# Mutational analysis of a minibinder against a bacterial N-acetylmuramoyl-L-alanine amidase

Target amidase sequence: METNLSFRSLSNRTKTTALVLHHAQHNTWNVYDIHNFHKNEKGWSGIGYHFFITKNGKIYRGRPERCVGAHCLGHNGYTIGICAQGNFMVEKMPYSQKLALINLCGYLCSKYTIKAIKGHKDLIATDCPGTHYPLSEIKHSALHQTFNSTTYTIKPGDTLWAISRKFNTTVTELKLKNNLKSNIIYPNQILKI

Starting minibinder sequence: MGFFSPKKEKLIKELVRKYRNNPGFKRKIQKIAKEDNTDDPVVLESAALLPDKELKKFIKKLS

The predicted pose of the binder on its target:
Amino acid sequence: METNLSFRSLSNRTKTTALVLHHAQHNTWNVYDIHNFHKNEKGWSGIGYHFFITKNGKIYRGRPERCVGAHCLGHNGYTIGICAQGNFMVEKMPYSQKLALINLCGYLCSKYTIKAIKGHKDLIATDCPGTHYPLSEIKHSALHQTFNSTTYTIKPGDTLWAISRKFNTTVTELKLKNNLKSNIIYPNQILKI
Amino acid sequence: MGFFSPKKEKLIKELVRKYRNNPGFKRKIQKIAKEDNTDDPVVLESAALLPDKELKKFIKKLS
């Protein structure tokens, strides 16, 4: 989901070989709260994660996907950071959020040569993404996901409506299958049909 | 209300102050950034995500 966030100066990432999973460690803050805190209160570049997943399974873009993140000390140059809304030291992950994370991780694994999906605690001495975060389940489901469905690579000028008619399905079904919360799509995005 | 605890906020202020005012500290931050193919803001911002104990230890190690 596009967020219209603005950032201070950012540099591009030259390779992407791992995903790093985080929690916000705040049960209610959304992508805009984190971004505003980092940029406007701390004077930093903005949100350090590339993706933010809400408790209801909505996927937001944070820091531009091609840019170096600011989410994992010493491991930002080759990784995509993915943050789940919530504090998983004290709460359980809702099913829709877990499914969105599995689907996003699977998508990114198909887009890049991902060698590993790691929790923040797998790389740094921290409890993030939290003791109740279903890290093993998300890793296994995303890495061993079997696609029995056709995929379609979005081209410039495509719409969900036109794609749905082309493949004899509905916009609603496409959005559900791909965990899309809006009709906004981007060139090179991969859809499960 | 703050996203970080009062203890974490104090540690972050110390981190930023040392980065700005201590050339040796700054050079060590720059070295970490170079080794990770990133820049100084990335190092500072991601260090702020460390638990309080680890951030305190990080600041001391670079001091």

The site on the amidase consisted mostly of loops, including Trp29, Trp44, Ser45, Arg63, the stretch from Val68 to Tyr78 and a patch from Ile124 to Thr126, alongside helical Phe37, His38 and Lys42. The 63-residue binder faced it with its third helix, the flanking segments and its N-terminal region.

Each round mutated the parent, meaning the best design up to that point. All structures and binding effects were computed by a structure prediction model, not measured.

## Round 1: p.Glu45Asp

The mutation p.Glu45Asp was predicted to weaken binding greatly. In binder helix 3, Glu45 had formed a salt bridge with target Arg63 and hydrogen bonds with target Ser45. With aspartate, the model could not place the binder reliably, suggesting that the same charge on a shorter side chain fell short of these partners.

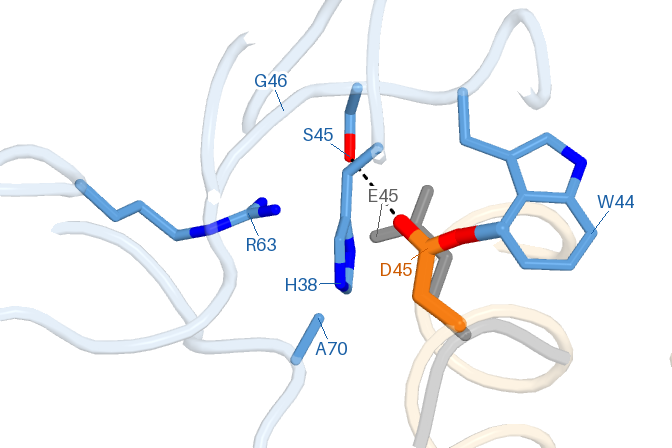
Binder p.Glu45Asp, with the old side chain in gray, the new in orange and target residues including Ser45 and Arg63 in blue. Dashes in these pictures mark polar contacts in a single prediction; the text goes by what most predictions agree on, which may be fewer bonds.

## Round 2: p.Val42Asn

Computed binding went down with p.Val42Asn. The helix 3 valine had rested against target Val68, Ala70 and Asn76; asparagine kept only Ala70 and added a hydrogen bond to target Arg63. Binder Glu45 also traded its bonds to target Ser45 for others to His38 and Gly48, so the polar substitution may have both reduced packing and disturbed its neighbor.

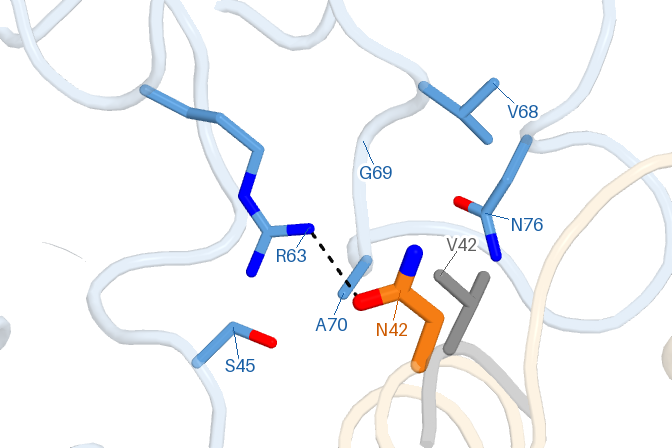
Binder p.Val42Asn beside target Arg63, Val68, Ala70 and Asn76.

## Round 3: p.Gly2Pro

The mutation p.Gly2Pro was computed to be favorable and entered the parent. Neither residue at this loop position held a steady target contact. Elsewhere, binder Phe4 replaced Ile12 against target Trp44, binder Met1 left target Trp29, and binder Glu45 left target Ala70. Proline may have helped by restricting a flexible terminus.

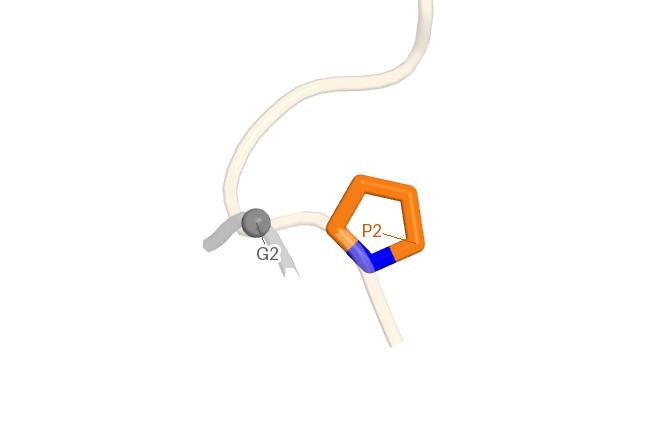
Binder p.Gly2Pro, with no target residue close enough to draw.

## Round 4: p.Phe3Leu + p.Glu9Asn + p.Leu49Asp + p.Leu50Ile

With p.Phe3Leu + p.Glu9Asn + p.Leu49Asp + p.Leu50Ile, the design was far less likely to bind, by the model. In the parent, Phe3 had met target Trp29 and Phe37, Glu9 had paired with target Lys42, and the leucines had touched target His71 and Leu73. No dependable complex emerged. Losing an aromatic ring and a salt bridge may have contributed, but the mutations could not be separated.

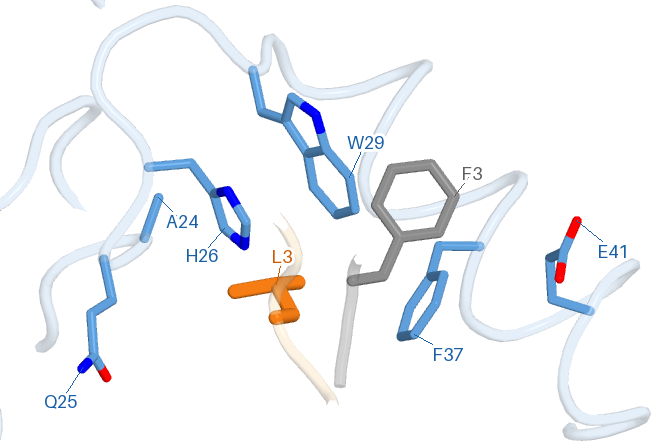
Binder p.Phe3Leu near target His26, Trp29 and Phe37.

## Round 5: p.Phe3Ile + p.Val42Ala + p.Leu49Lys + p.Glu54Asp

Predicted binding was weaker for p.Phe3Ile + p.Val42Ala + p.Leu49Lys + p.Glu54Asp. Binder Ile3 reached target His26 and Trp29 but not Phe37, while the shorter Ala42 and Asp54 only grazed the target. Binder Lys49 hydrogen-bonded to the backbone of target Ala70 instead of meeting His71, and binder Asp36 lost bonds to target His75 and Asn76. These scattered losses plausibly outweighed the new contacts.

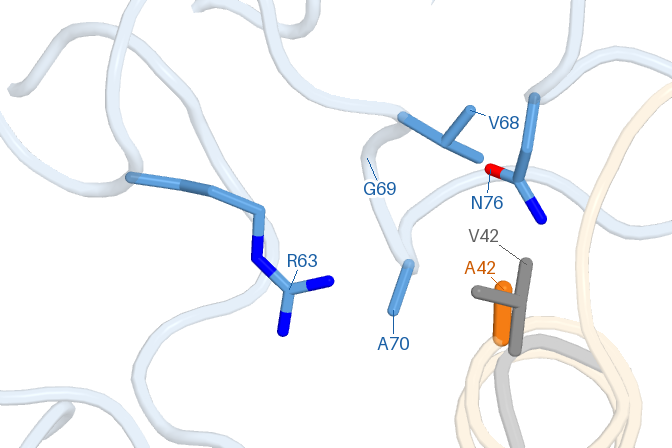
Binder p.Val42Ala facing target Val68, Gly69, Ala70 and Asn76.

## Round 6: p.Leu49Met

Computed binding fell sharply with p.Leu49Met. At the end of helix 3, leucine had lain against target His71, whereas methionine only brushed target His38. The flexible side chain apparently found no firm seat in this parent, although the contacts hardly explained so large a drop.

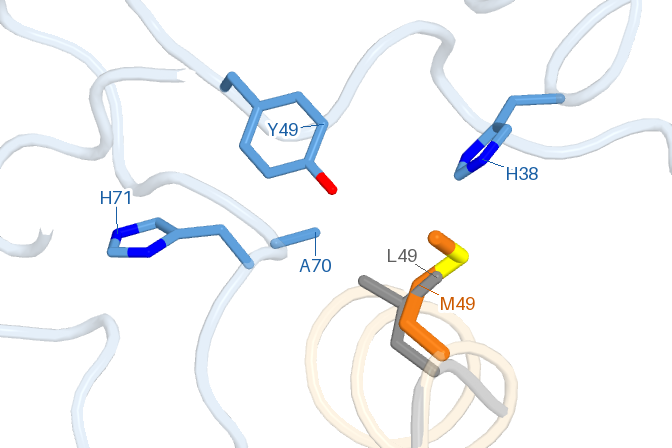
Binder p.Leu49Met among target His38, Tyr49, Ala70 and His71.

## Round 7: p.Lys7Glu

The mutation p.Lys7Glu left predicted binding essentially unchanged and was not retained. Neither side chain at this helix 1 position steadily touched the target, which probably made the charge reversal tolerable.

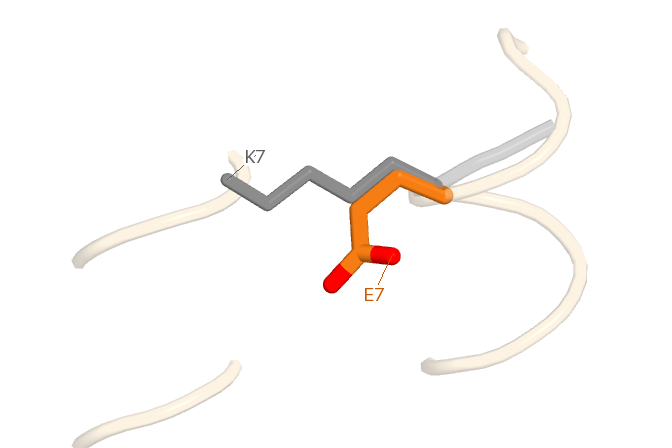
Binder p.Lys7Glu, with no target residue in drawing range.

## Round 8: p.Ser5Thr + p.Leu15Phe + p.Thr38Ser + p.Leu49Met

The combination p.Ser5Thr + p.Leu15Phe + p.Thr38Ser + p.Leu49Met was predicted to strengthen binding and became the parent. Binder positions 5 and 15 had no steady target contacts, and Ser38 merely skimmed target Val68, where threonine had met both Val68 and Asn76. Binder Met49 now settled against target Trp44, and binder Asp36 gained a hydrogen bond between its backbone and that of target Gly77.

Methionine suits aromatic surfaces, but given round 6, its fit presumably depended on the accompanying mutations. No single one could be credited.

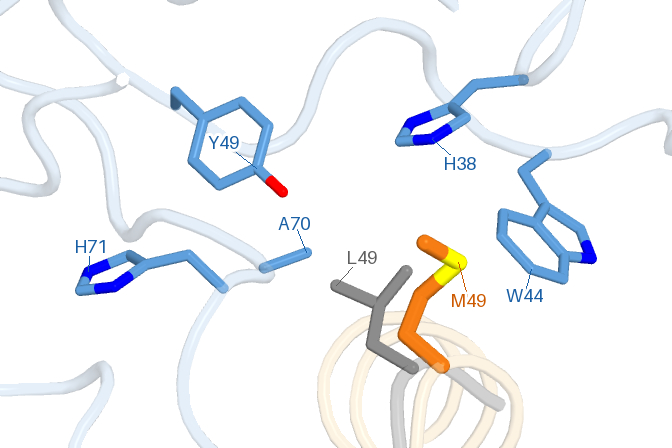
Binder p.Leu49Met with target His38, Trp44 and His71.

## Round 9: p.Met1Phe + p.Phe3Leu + p.Glu9Asp + p.Glu45Tyr

The set p.Met1Phe + p.Phe3Leu + p.Glu9Asp + p.Glu45Tyr was computed to be highly unfavorable. Binder Phe1 engaged target Trp29, Ile34 and His38 as Leu3 disengaged, and binder Asp9 preserved the salt bridge to target Lys42. Binder Tyr45 found target His38 and Gly46 but lacked glutamate's links to Ser45 and Arg63. That loss was a likely contributor, though it was not isolated here.

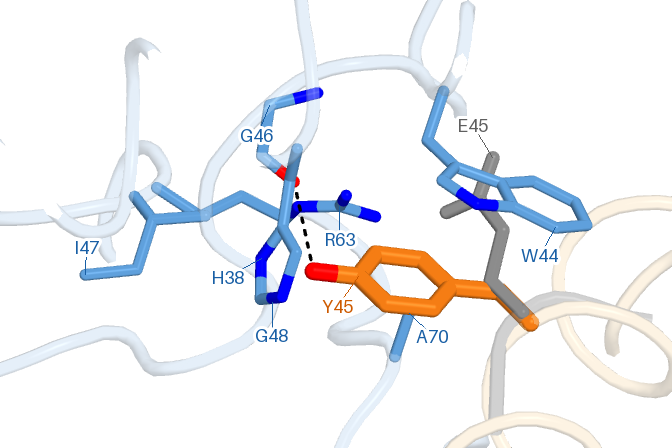
Binder p.Glu45Tyr amid target His38, Trp44, Gly46 and Arg63.

## Round 10: p.Val43Ala

By the model, p.Val43Ala made binding much less likely. The helix 3 valine had only lightly touched target Leu73, yet the variant had no well-defined position on the target. So slight a contact did not explain this; valine may instead have supported the binder's fold.

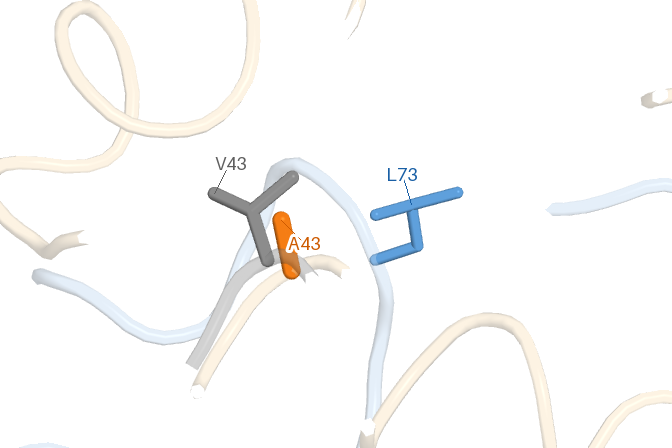
Binder p.Val43Ala near target Leu73.

## Round 11: p.Ala48Val

Predicted binding was much weaker with p.Ala48Val. Valine in helix 3 touched target Trp44 as alanine had, but binder Phe4 and Met49 both lost that ring. The branched side chain may have crowded them out.

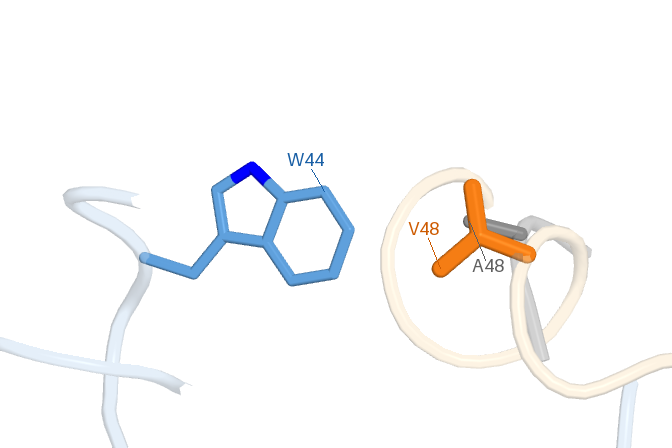
Binder p.Ala48Val beside target Trp44.

## Round 12: p.Pro51Asn

The mutation p.Pro51Asn was predicted to weaken binding. Proline, in the loop after helix 3, had leaned on target Thr126, while asparagine found no steady partner. Binder Phe3 and Met49 gained target His26 and His38, respectively, but this apparently did not replace proline's contact or rigidity.

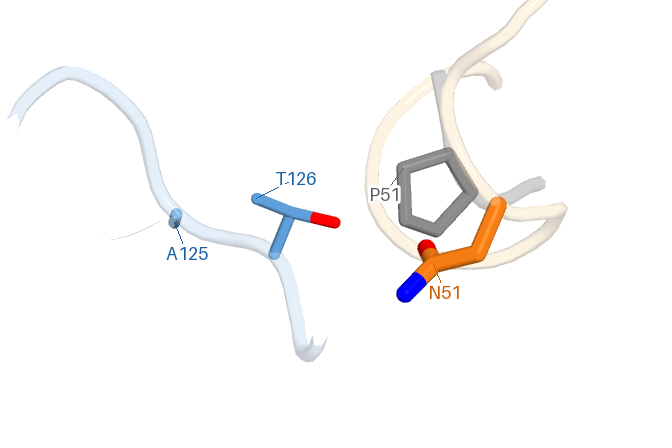
Binder p.Pro51Asn next to target Ala125 and Thr126.

## Round 13: p.Ala48Ile

Computed binding went down with p.Ala48Ile. Like valine, isoleucine kept target Trp44 while binder Phe4 and Met49 lost it, again suggesting crowding. New contacts, including a salt bridge from binder Asp39 to target Arg8, may explain why the larger residue cost less.

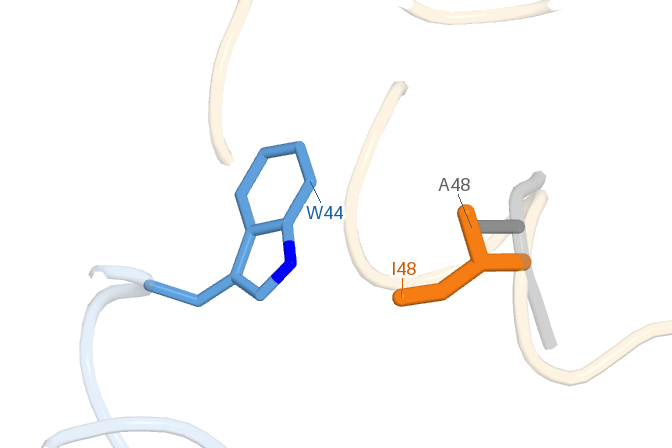
Binder p.Ala48Ile beside target Trp44.

## Round 14: p.Leu50Ala

The mutation p.Leu50Ala was computed to be strongly unfavorable. This loop leucine had made only glancing contact with target Leu73 and Ile124, but without it the model found no convincing complex. Its bulk may have braced the junction of binder helices 3 and 4.

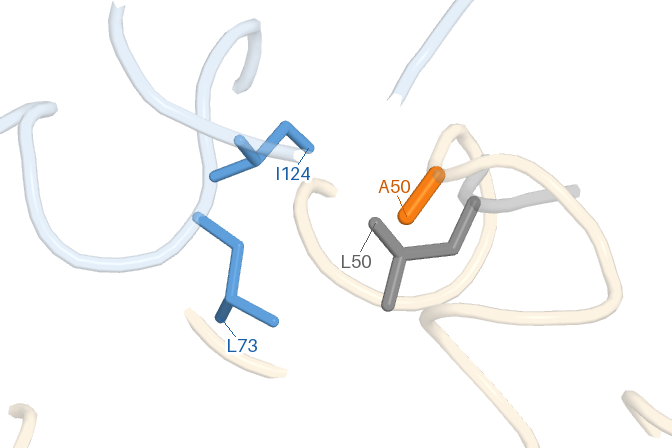
Binder p.Leu50Ala with target Leu73 and Ile124.

## Round 15: p.Asp52Glu

Predicted binding was stronger with p.Asp52Glu, which was carried forward. Neither residue steadily contacted the target; binder Phe3 gained target His26, while binder Phe4 lost target Lys42 and Trp44. These shifts offered no clear explanation, although glutamate's greater helix propensity may have steadied helix 4.

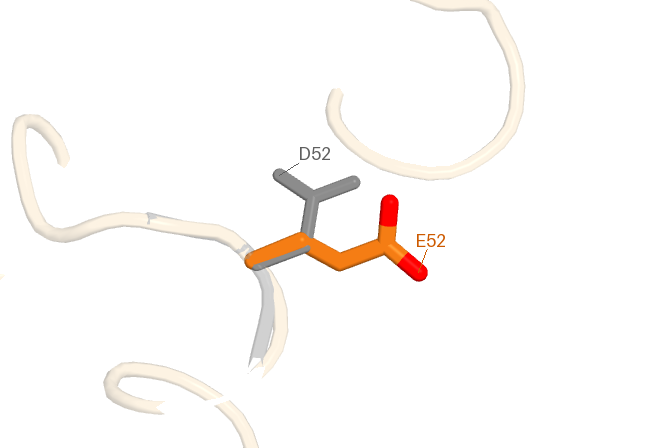
Binder p.Asp52Glu, with no target residue near enough to show.

## Round 16: p.Glu54Leu

With p.Glu54Leu, computed binding dropped steeply. Leucine in helix 4 kept target Ala125 and added Thr126, but binder Pro51 lost that threonine and binder Phe3 lost target His26. Leucine may have displaced the proline at an edge better suited to a polar residue.

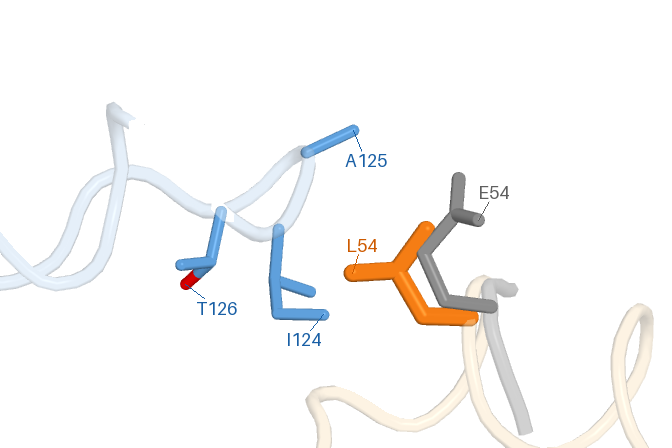
Binder p.Glu54Leu alongside target Ile124, Ala125 and Thr126.

## Round 17: p.Asn37Ala + p.Val43Ile + p.Glu45Phe + p.Phe58Val

The combination p.Asn37Ala + p.Val43Ile + p.Glu45Phe + p.Phe58Val was predicted to weaken binding severely, leaving the binder's placement uncertain. Binder Asn37 and Val43 had made marginal contacts, whereas Phe58 had rested on target Leu73. Phenylalanine at position 45 could not reproduce the polar bonds to target Ser45 and Arg63, though any of the mutations might have contributed.

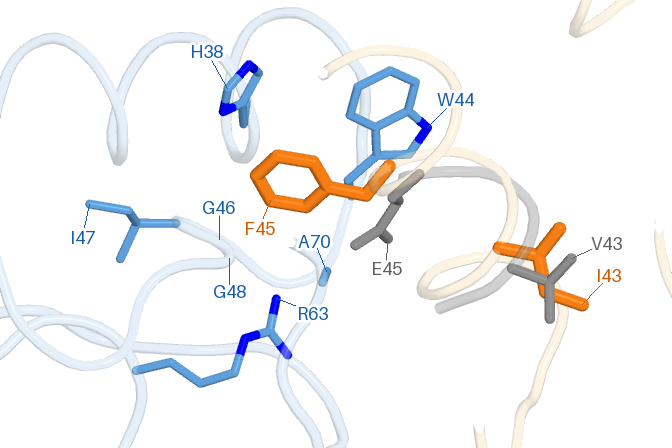
Binder p.Glu45Phe + p.Val43Ile with target Trp44, Arg63 and Ala70.

## Round 18: p.Asp36Gly

The p.Asp36Gly variant was far less likely to bind, by the model. From helix 2, aspartate had hydrogen-bonded to the backbone of target His75, Asn76 and Gly77; glycine kept only a faint contact with Gly77. Removing the carboxylate probably released this loop and may also have loosened the helix.

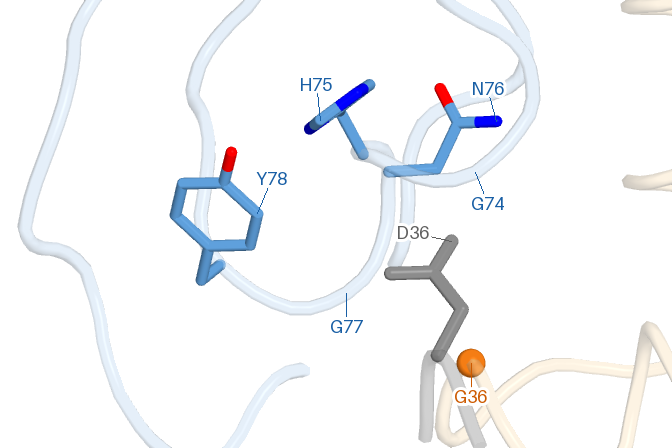
Binder p.Asp36Gly at the target loop from Gly74 to Tyr78.

## The final design and the target's preferences

The best design arose in round 15 and carried p.Gly2Pro + p.Ser5Thr + p.Leu15Phe + p.Thr38Ser + p.Leu49Met + p.Asp52Glu. Its modelled interface was confident, and its predicted binding far stronger than at the start.

Final sequence: MPFFTPKKEKLIKEFVRKYRNNPGFKRKIQKIAKEDNSDDPVVLESAAMLPEKELKKFIKKLS

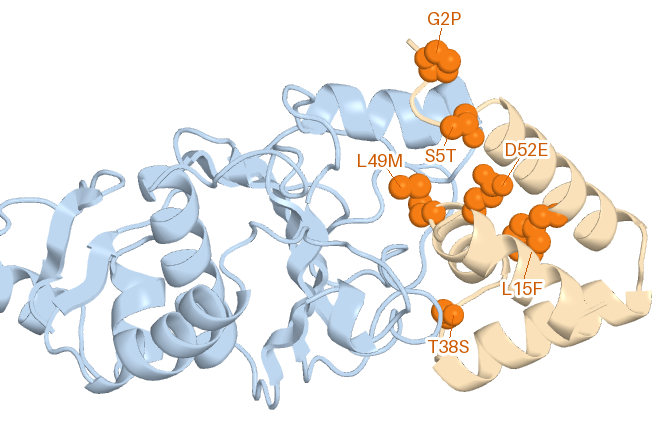
The final complex, with the target in pale blue, the binder in pale orange and side chains differing from the start as orange spheres.

The predictions favored acidic anchors on the binder: Glu45, long enough to reach target Ser45 and Arg63, and Asp36, against the target backbone from His75 to Gly77. Around these, they preferred nonpolar Val42 against target Val68, small Ala48 against target Trp44, Pro51 against target Thr126, and Glu54 over leucine beside target Ala125. The binder also retained Phe3 on target Trp29 and Phe37, Glu9 paired with target Lys42, and Phe58 on target Leu73, although none was tested alone. Methionine at binder position 49 was favored only in combination, when it lay against target Trp44.

The single mutations that improved predicted binding, to Pro2 and Glu52, lay outside the direct contacts. At the interface, the predictions argued against shortening or removing the binder's acidic anchors, placing asparagine at 42 or 51, putting a branched residue at 48, or trimming Val43 or Leu50 to alanine, however lightly those side chains touched the target.